Fitting a minibinder to the sulfur carrier protein ThiS

How can a helical binder cover hydrophobic side chains when charged groups and exposed backbone lie right beside them? That was the problem posed by this site on the sulfur carrier protein ThiS from Gammaproteobacteria. All structures and binding effects described here were predicted by computation, and none was measured.

The target sequence: MSRKTILLNGKPLKTDCKFLSEAIKEFIPSDRPYAIELNGIIIPRSDHLKTIITENDKIEIISAVGGG

The starting minibinder, 86 residues long: PSALGRRVIAAAKPLFRELLDEYAKKFEEEKNSEDFSEDDLLDEFAMSAQKILQAHLAQVPDDPEAREELFKVSREFLAEFIAILQ

Structure prediction before any mutation:
Amino acid sequence: MSRKTILLNGKPLKTDCKFLSEAIKEFIPSDRPYAIELNGIIIPRSDHLKTIITENDKIEIISAVGGG
Amino acid sequence: PSALGRRVIAAAKPLFRELLDEYAKKFEEEKNSEDFSEDDLLDEFAMSAQKILQAHLAQVPDDPEAREELFKVSREFLAEFIAILQ
Repeated sequence: MSRKTILLNGKPLKTDCKFLSEAIKEFIPSDRPYAIELNGIIIPRSDHLKTIITENDKIEIISAVGGG
Repeated sequence: PSALGRRVIAAAKPLFRELLDEYAKKFEEEKNSEDFSEDDLLDEFAMSAQKILQAHLAQVPDDPEAREELFKVSREFLAEFIAILQ
């Protein structure tokens, strides 16, 4: 598959992944809630597996950073 | 941001706060139910917050600083709700 560069939480990342779910897998928390914004659009979790990522996509992983 | 941009940002913040308060209450009311889904509730909140965001972005199409601040504010409220769910 073609390699592409995406911007993940403000940092460039080179990836061969086709789908959003694959591209974020190593960066999302395993046991805590999070949300995903792709190019300014919230992508609900049910859509992560079918969302295709492309060159220069901007992805924000939103999670809680502090303790509650 | 422009004077208009500042007004648009200021108008958006209480709407995000109201939405967050509503969903915090929904979480407290529903969290012990057997059919409760955190992911579903978070998706509902996030999609509702996106509607607020898009309505305000539409008011400042030519103000990149205001648009960036609106995205930042939206993410901050989303992160705050995520913290509530934890």

At the outset, the binder's second helix lay against target I41, I42, P44 and R45, while its third reached from target G40 across E37 and I62 to P33. Each variant was made from the running best, initially this design, and compared with it. All replacements were in the binder.

Variant 1. A to K at position 46 and I to V at position 82 were predicted to bind far worse. In the second helix, A46 had grazed target I42; in the third, I82 had rested against target P33, Y34 and I62 through A64. The variant could not be placed reliably, so no new contacts explained the loss.

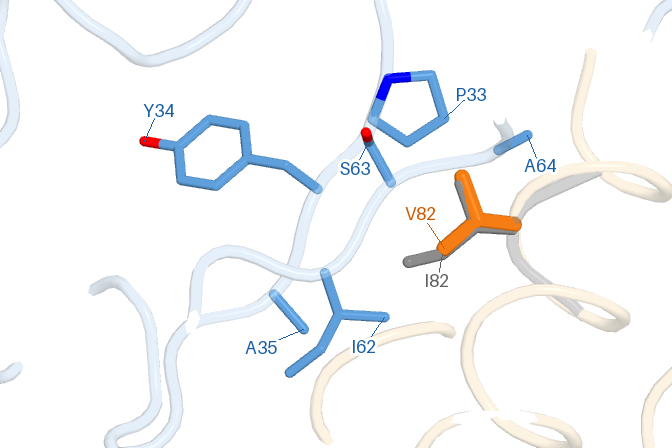
I to V at position 82, overlaid on the earlier pose near target P33, I62 and A64, with the old side chain gray, the new one orange and target residues blue. Each close-up shows one of several predicted models, with close polar atoms joined by dashes; the text counts only contacts that most of the models share.

Variant 2. With S to Q at position 74 and I to S at position 82, predicted affinity rose. In the third helix, Q74 brushed target E37 and I42, where serine had made no lasting contact. Binder S82 traded some hydrophobic contact for hydrogen bonds to the backbone of target P33 and A64. A small hydroxyl plausibly suited that exposed backbone, though neither replacement was tested alone. Both were carried forward.

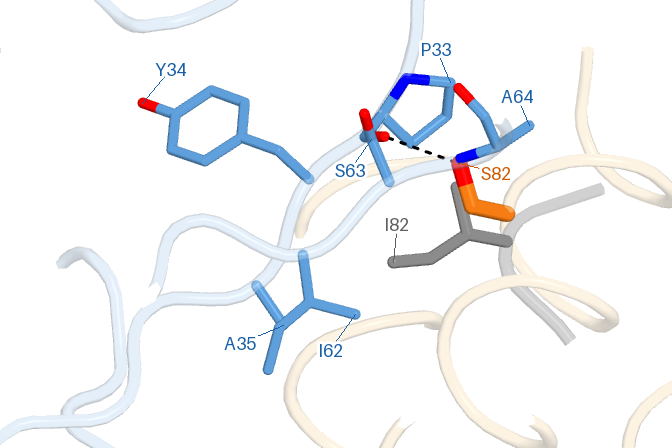
I to S at position 82, near target P33, S63 and A64.

Variant 3. Q to M at position 50 and A to S at position 79 were expected to give a much weaker binder. Second-helix Q50 had touched target I41 and hydrogen-bonded to the backbone of target I42, while third-helix A79 had skimmed target I62 through A64. No dependable complex emerged, but methionine's lack of an amide for that bond was one possible cause.

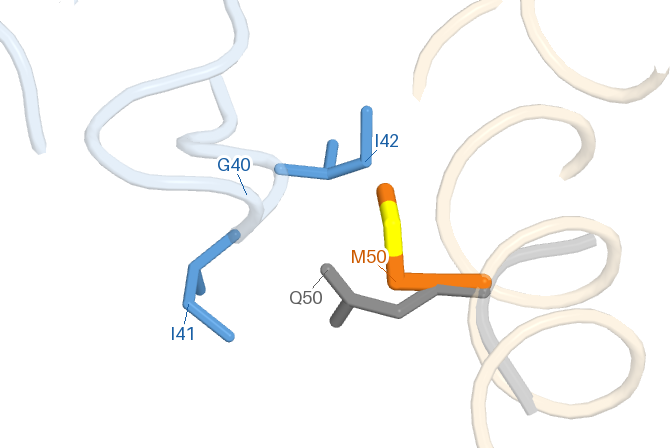
Q to M at position 50, overlaid on the earlier pose near target G40, I41 and I42.

Variant 4. F to H at position 71 and L to I at position 78 were predicted to be helpful together. Like their predecessors in the third helix, H71 met target G40 and I78 met target I62. Binder R75 regained close contact with target E37, while binder D43 lost a salt bridge to target R45. These shifts did not clearly explain the gain. This became the running best.

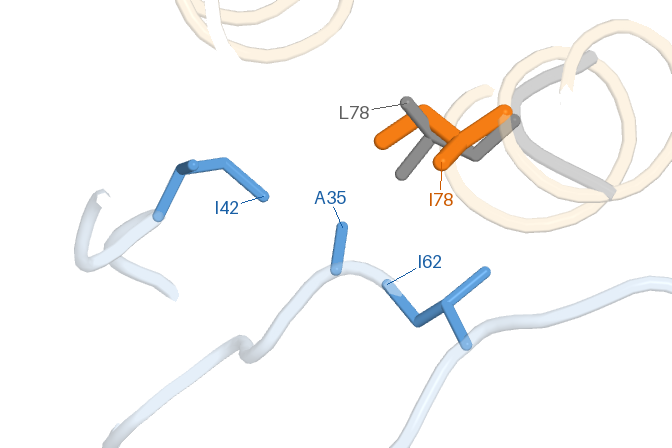
L to I at position 78, near target A35, I42 and I62.

Variant 5. D to N at position 39 and I to L at position 78 left predicted affinity about unchanged. In the second helix, N39 exchanged aspartate's salt bridge to target R45 for hydrogen bonds to that residue and the backbone of target Y34. Binder D43 took up a bridge to R45, perhaps compensating, and binder L78 still met target I62. Neither replacement was kept.

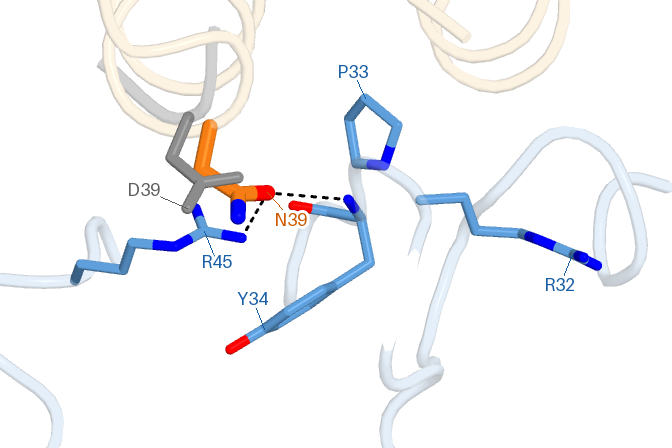
D to N at position 39, near target P33, Y34 and R45.

Variant 6. E to A at position 38 and D to Q at position 43 were predicted to be harmless, with no real gain. Binder position 38 grazed target P33 either way. Binder Q43 bonded to the backbone of target Y34, replacing aspartate's contacts with target P44 and the R45 backbone. One backbone bond may have stood in for another. The running best stayed.

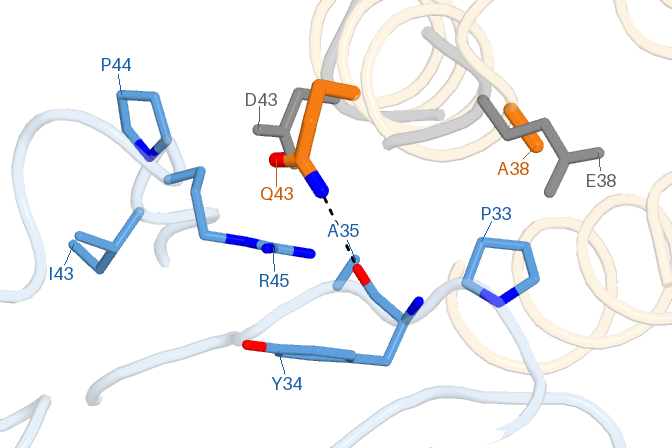
D to Q at position 43 and E to A at position 38, near target P33, Y34, P44 and R45.

Variant 7. With Q to V at position 50 and A to I at position 79, predicted affinity fell sharply. Binder V50 still touched target I42 but lost the bond to its backbone, a bond methionine could not have supplied either. Binder I79 pressed against target I62 and A64 while other third-helix contacts disappeared, so crowding may also have contributed.

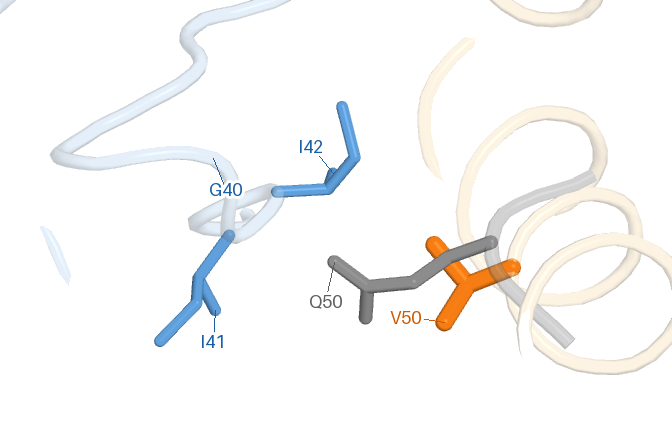
Q to V at position 50, near target G40, I41 and I42.

Variant 8. R to K at position 75 and Q to H at position 86 were predicted to bind worse. Third-helix R75 had spanned target E37, E60 and I62, forming a salt bridge with E37; lysine bridged to E60 instead. At the binder's end, H86 kept contact with target R32 and added a bond to the backbone of target D31. Arginine's broader reach may have mattered more.

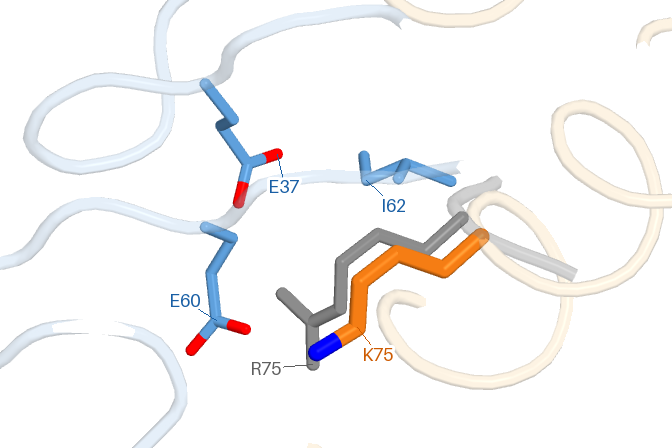
R to K at position 75, near target E37, E60 and I62.

Variant 9. L to F at position 42 and A to T at position 83 were predicted to be harmful. Second-helix F42 covered target P33, Y34 and A35 as leucine had, and third-helix T83, like alanine, only brushed target A64. Binder A46 lost its close contact with target I42, hinting that the larger ring propped the helix away.

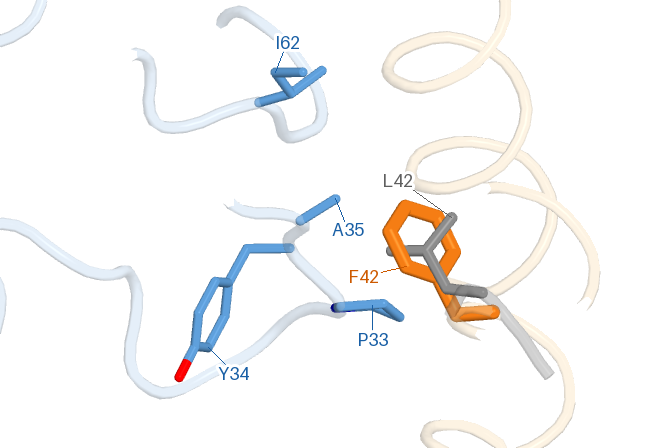
L to F at position 42, near target P33, Y34 and A35.

Variant 10. L to S at position 42 and L to E at position 85 were expected to make a far weaker binder. Binder S42 only skimmed the patch leucine had covered and no longer reached target A35. Third-helix E85 stayed against target P33, setting a charge beside a nonpolar ring. Both replacements plausibly sacrificed hydrophobic burial.

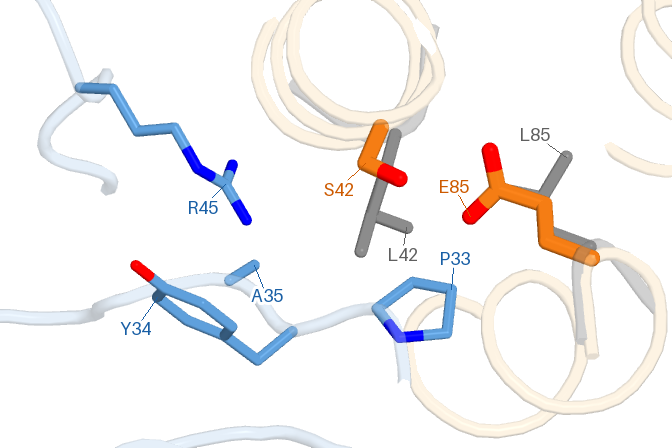
L to S at position 42 and L to E at position 85, near target P33, Y34 and A35.

Variant 11. A to M at position 46 and A to I at position 79 lowered predicted affinity greatly. Both made more contact than alanine had, M46 with target A35 and I42, and I79 with target I62 and A64. Yet binder L42, M47 and R75 each lost a contact, suggesting that added bulk displaced useful neighbors.

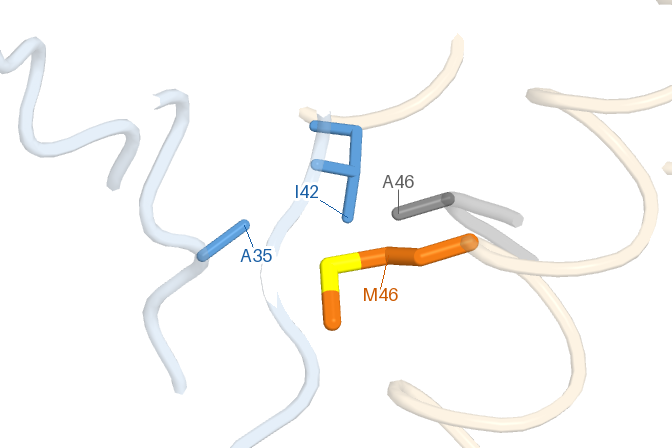
A to M at position 46, near target A35 and I42.

Variant 12. A to P at position 55 and A to G at position 83 were predicted to bind better. Second-helix position 55 had no persistent target contact before or after, and position 83 still just grazed target A64. Binder H71 gained a bond to the backbone of target G40, while binder Q50 lost contact with target I41. Any benefit was probably indirect. Both replacements entered the running best.

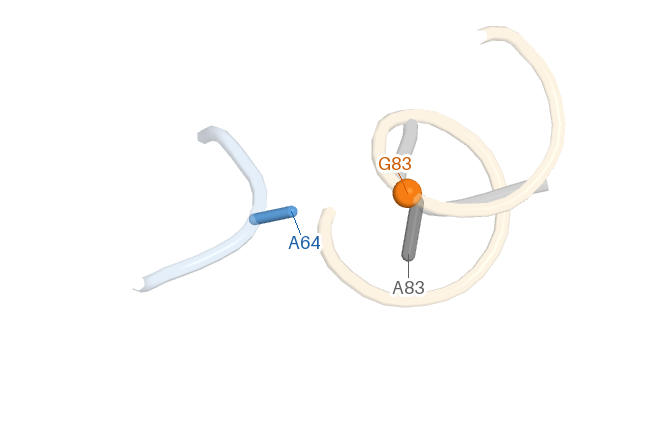
A to G at position 83, near target A64.

Variant 13. I to L at position 78 and S to N at position 82 were predicted to be very harmful. Binder L78 kept contact with target I62. The larger N82 retained the backbone bond to target P33 but lost that to A64. Because leucine had been tolerated in variant 5, asparagine was the likelier cause, though it was not isolated.

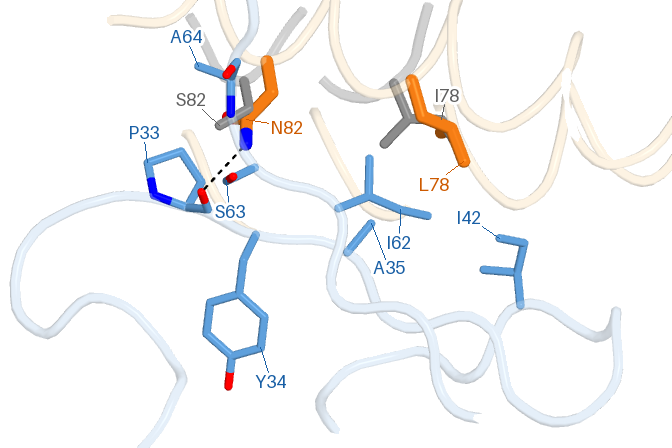
S to N at position 82 and I to L at position 78, near target P33, I62 and A64.

Variant 14. With I to W at position 78 and L to Y at position 85, predicted affinity fell steeply. The old side chains had rested on target I62 and P33, respectively. Large aromatic rings may not have fitted there, but the modelled complex was too uncertain to tell.

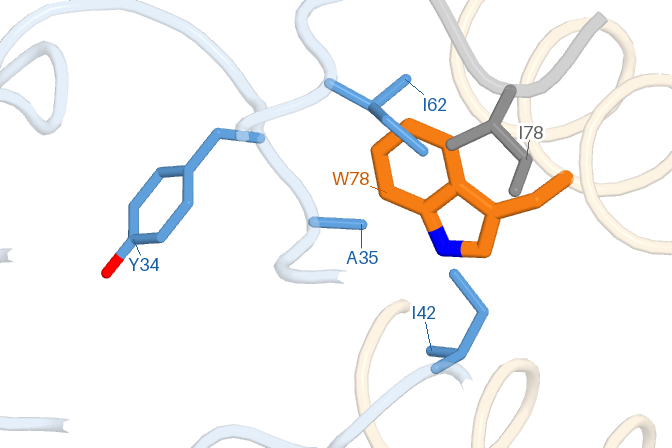
I to W at position 78, near target A35, I42 and I62.

Variant 15. E to K at position 38 and R to K at position 75 were expected to yield a weaker binder. Binder K38 touched target P33 as glutamate had. Binder K75 again moved the salt bridge from target E37 to E60, and binder H71 lost its bond to target G40. The repetition suggested that positive charge alone could not replace arginine.

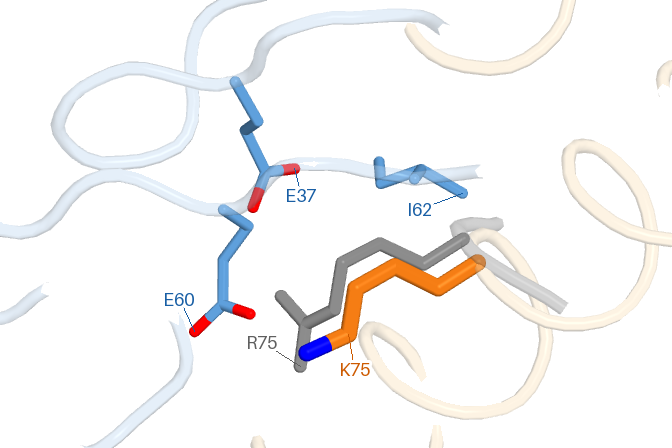
R to K at position 75, beside target E37, E60 and I62.

Variant 16. A to G at position 46 and R to P at position 75 were predicted to bind much worse. Without alanine's methyl group, G46 scarcely reached target I42. Binder P75 touched target I62 but neither glutamate, and binder H71 lost hold of target G40. Glycine and proline also tend to destabilize helices, which may have compounded these losses.

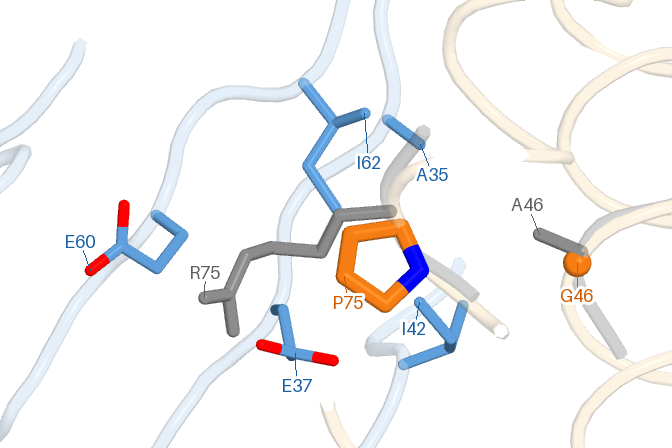
R to P at position 75 and A to G at position 46, near target E37, I42, E60 and I62.

Variant 17. With M to A at position 47 and I to V at position 78, predicted affinity fell. Second-helix M47 had leaned on target I42, whereas alanine made no lasting contact. Binder V78 still met target I62, with a smaller side chain. Thinner cover over these two isoleucines was a reasonable explanation.

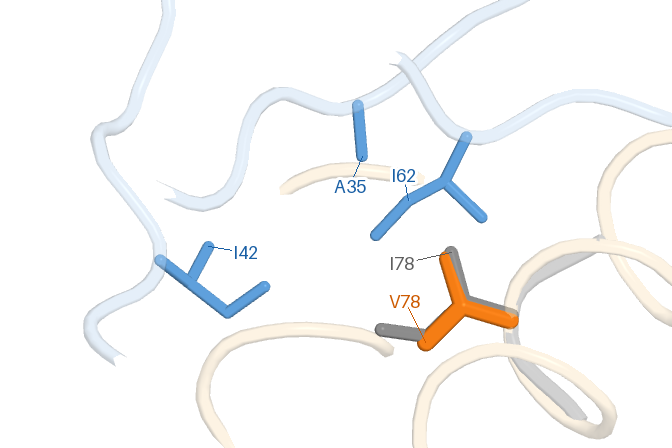
I to V at position 78, near target A35, I42 and I62.

The best design overall was variant 12, predicted to bind far better than the start. It carried A to P at position 55, F to H at 71, S to Q at 74, L to I at 78, I to S at 82 and A to G at 83.

Its sequence: PSALGRRVIAAAKPLFRELLDEYAKKFEEEKNSEDFSEDDLLDEFAMSAQKILQPHLAQVPDDPEAREELHKVQREFIAEFSGILQ

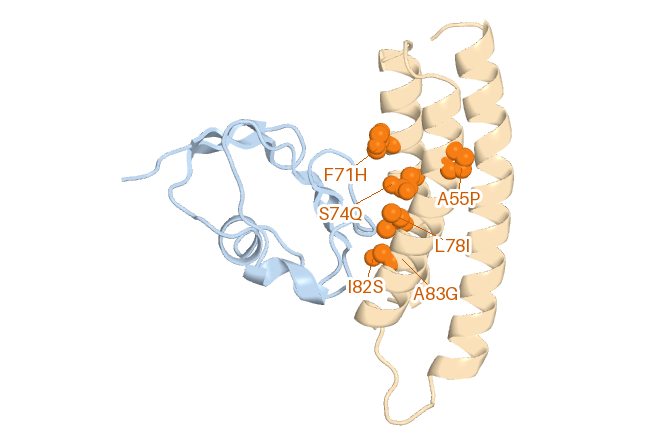
The whole final complex, with the target pale blue, the binder pale orange and side chains that differ from the start as orange spheres.

What, then, did ThiS want from a binder? Replacements came in pairs, so preferences at single positions remained inferences. The predictions favored moderately sized nonpolar side chains over the hydrophobic patches: binder L42 on target P33 through A35, binder M47 and the small A46 on target I42, binder I78 on target I62, and binder L85 on target P33. Around these, they favored polar groups that reached the target's backbone, with binder Q50 bonding to I42, H71 to G40, and S82 to P33 and A64. Arginine was preferred at binder position 75, opposite target E37, whereas positions 39 and 43, near target R45, each tolerated a neutral amide.

The predictions disfavored variants that added bulk at binder positions 46 and 79, put aromatic rings at 42, 78 or 85, trimmed the hydrophobic contacts or made them polar, or gave up the backbone bonds from 50 and 82 or the salt bridge from 75 to target E37.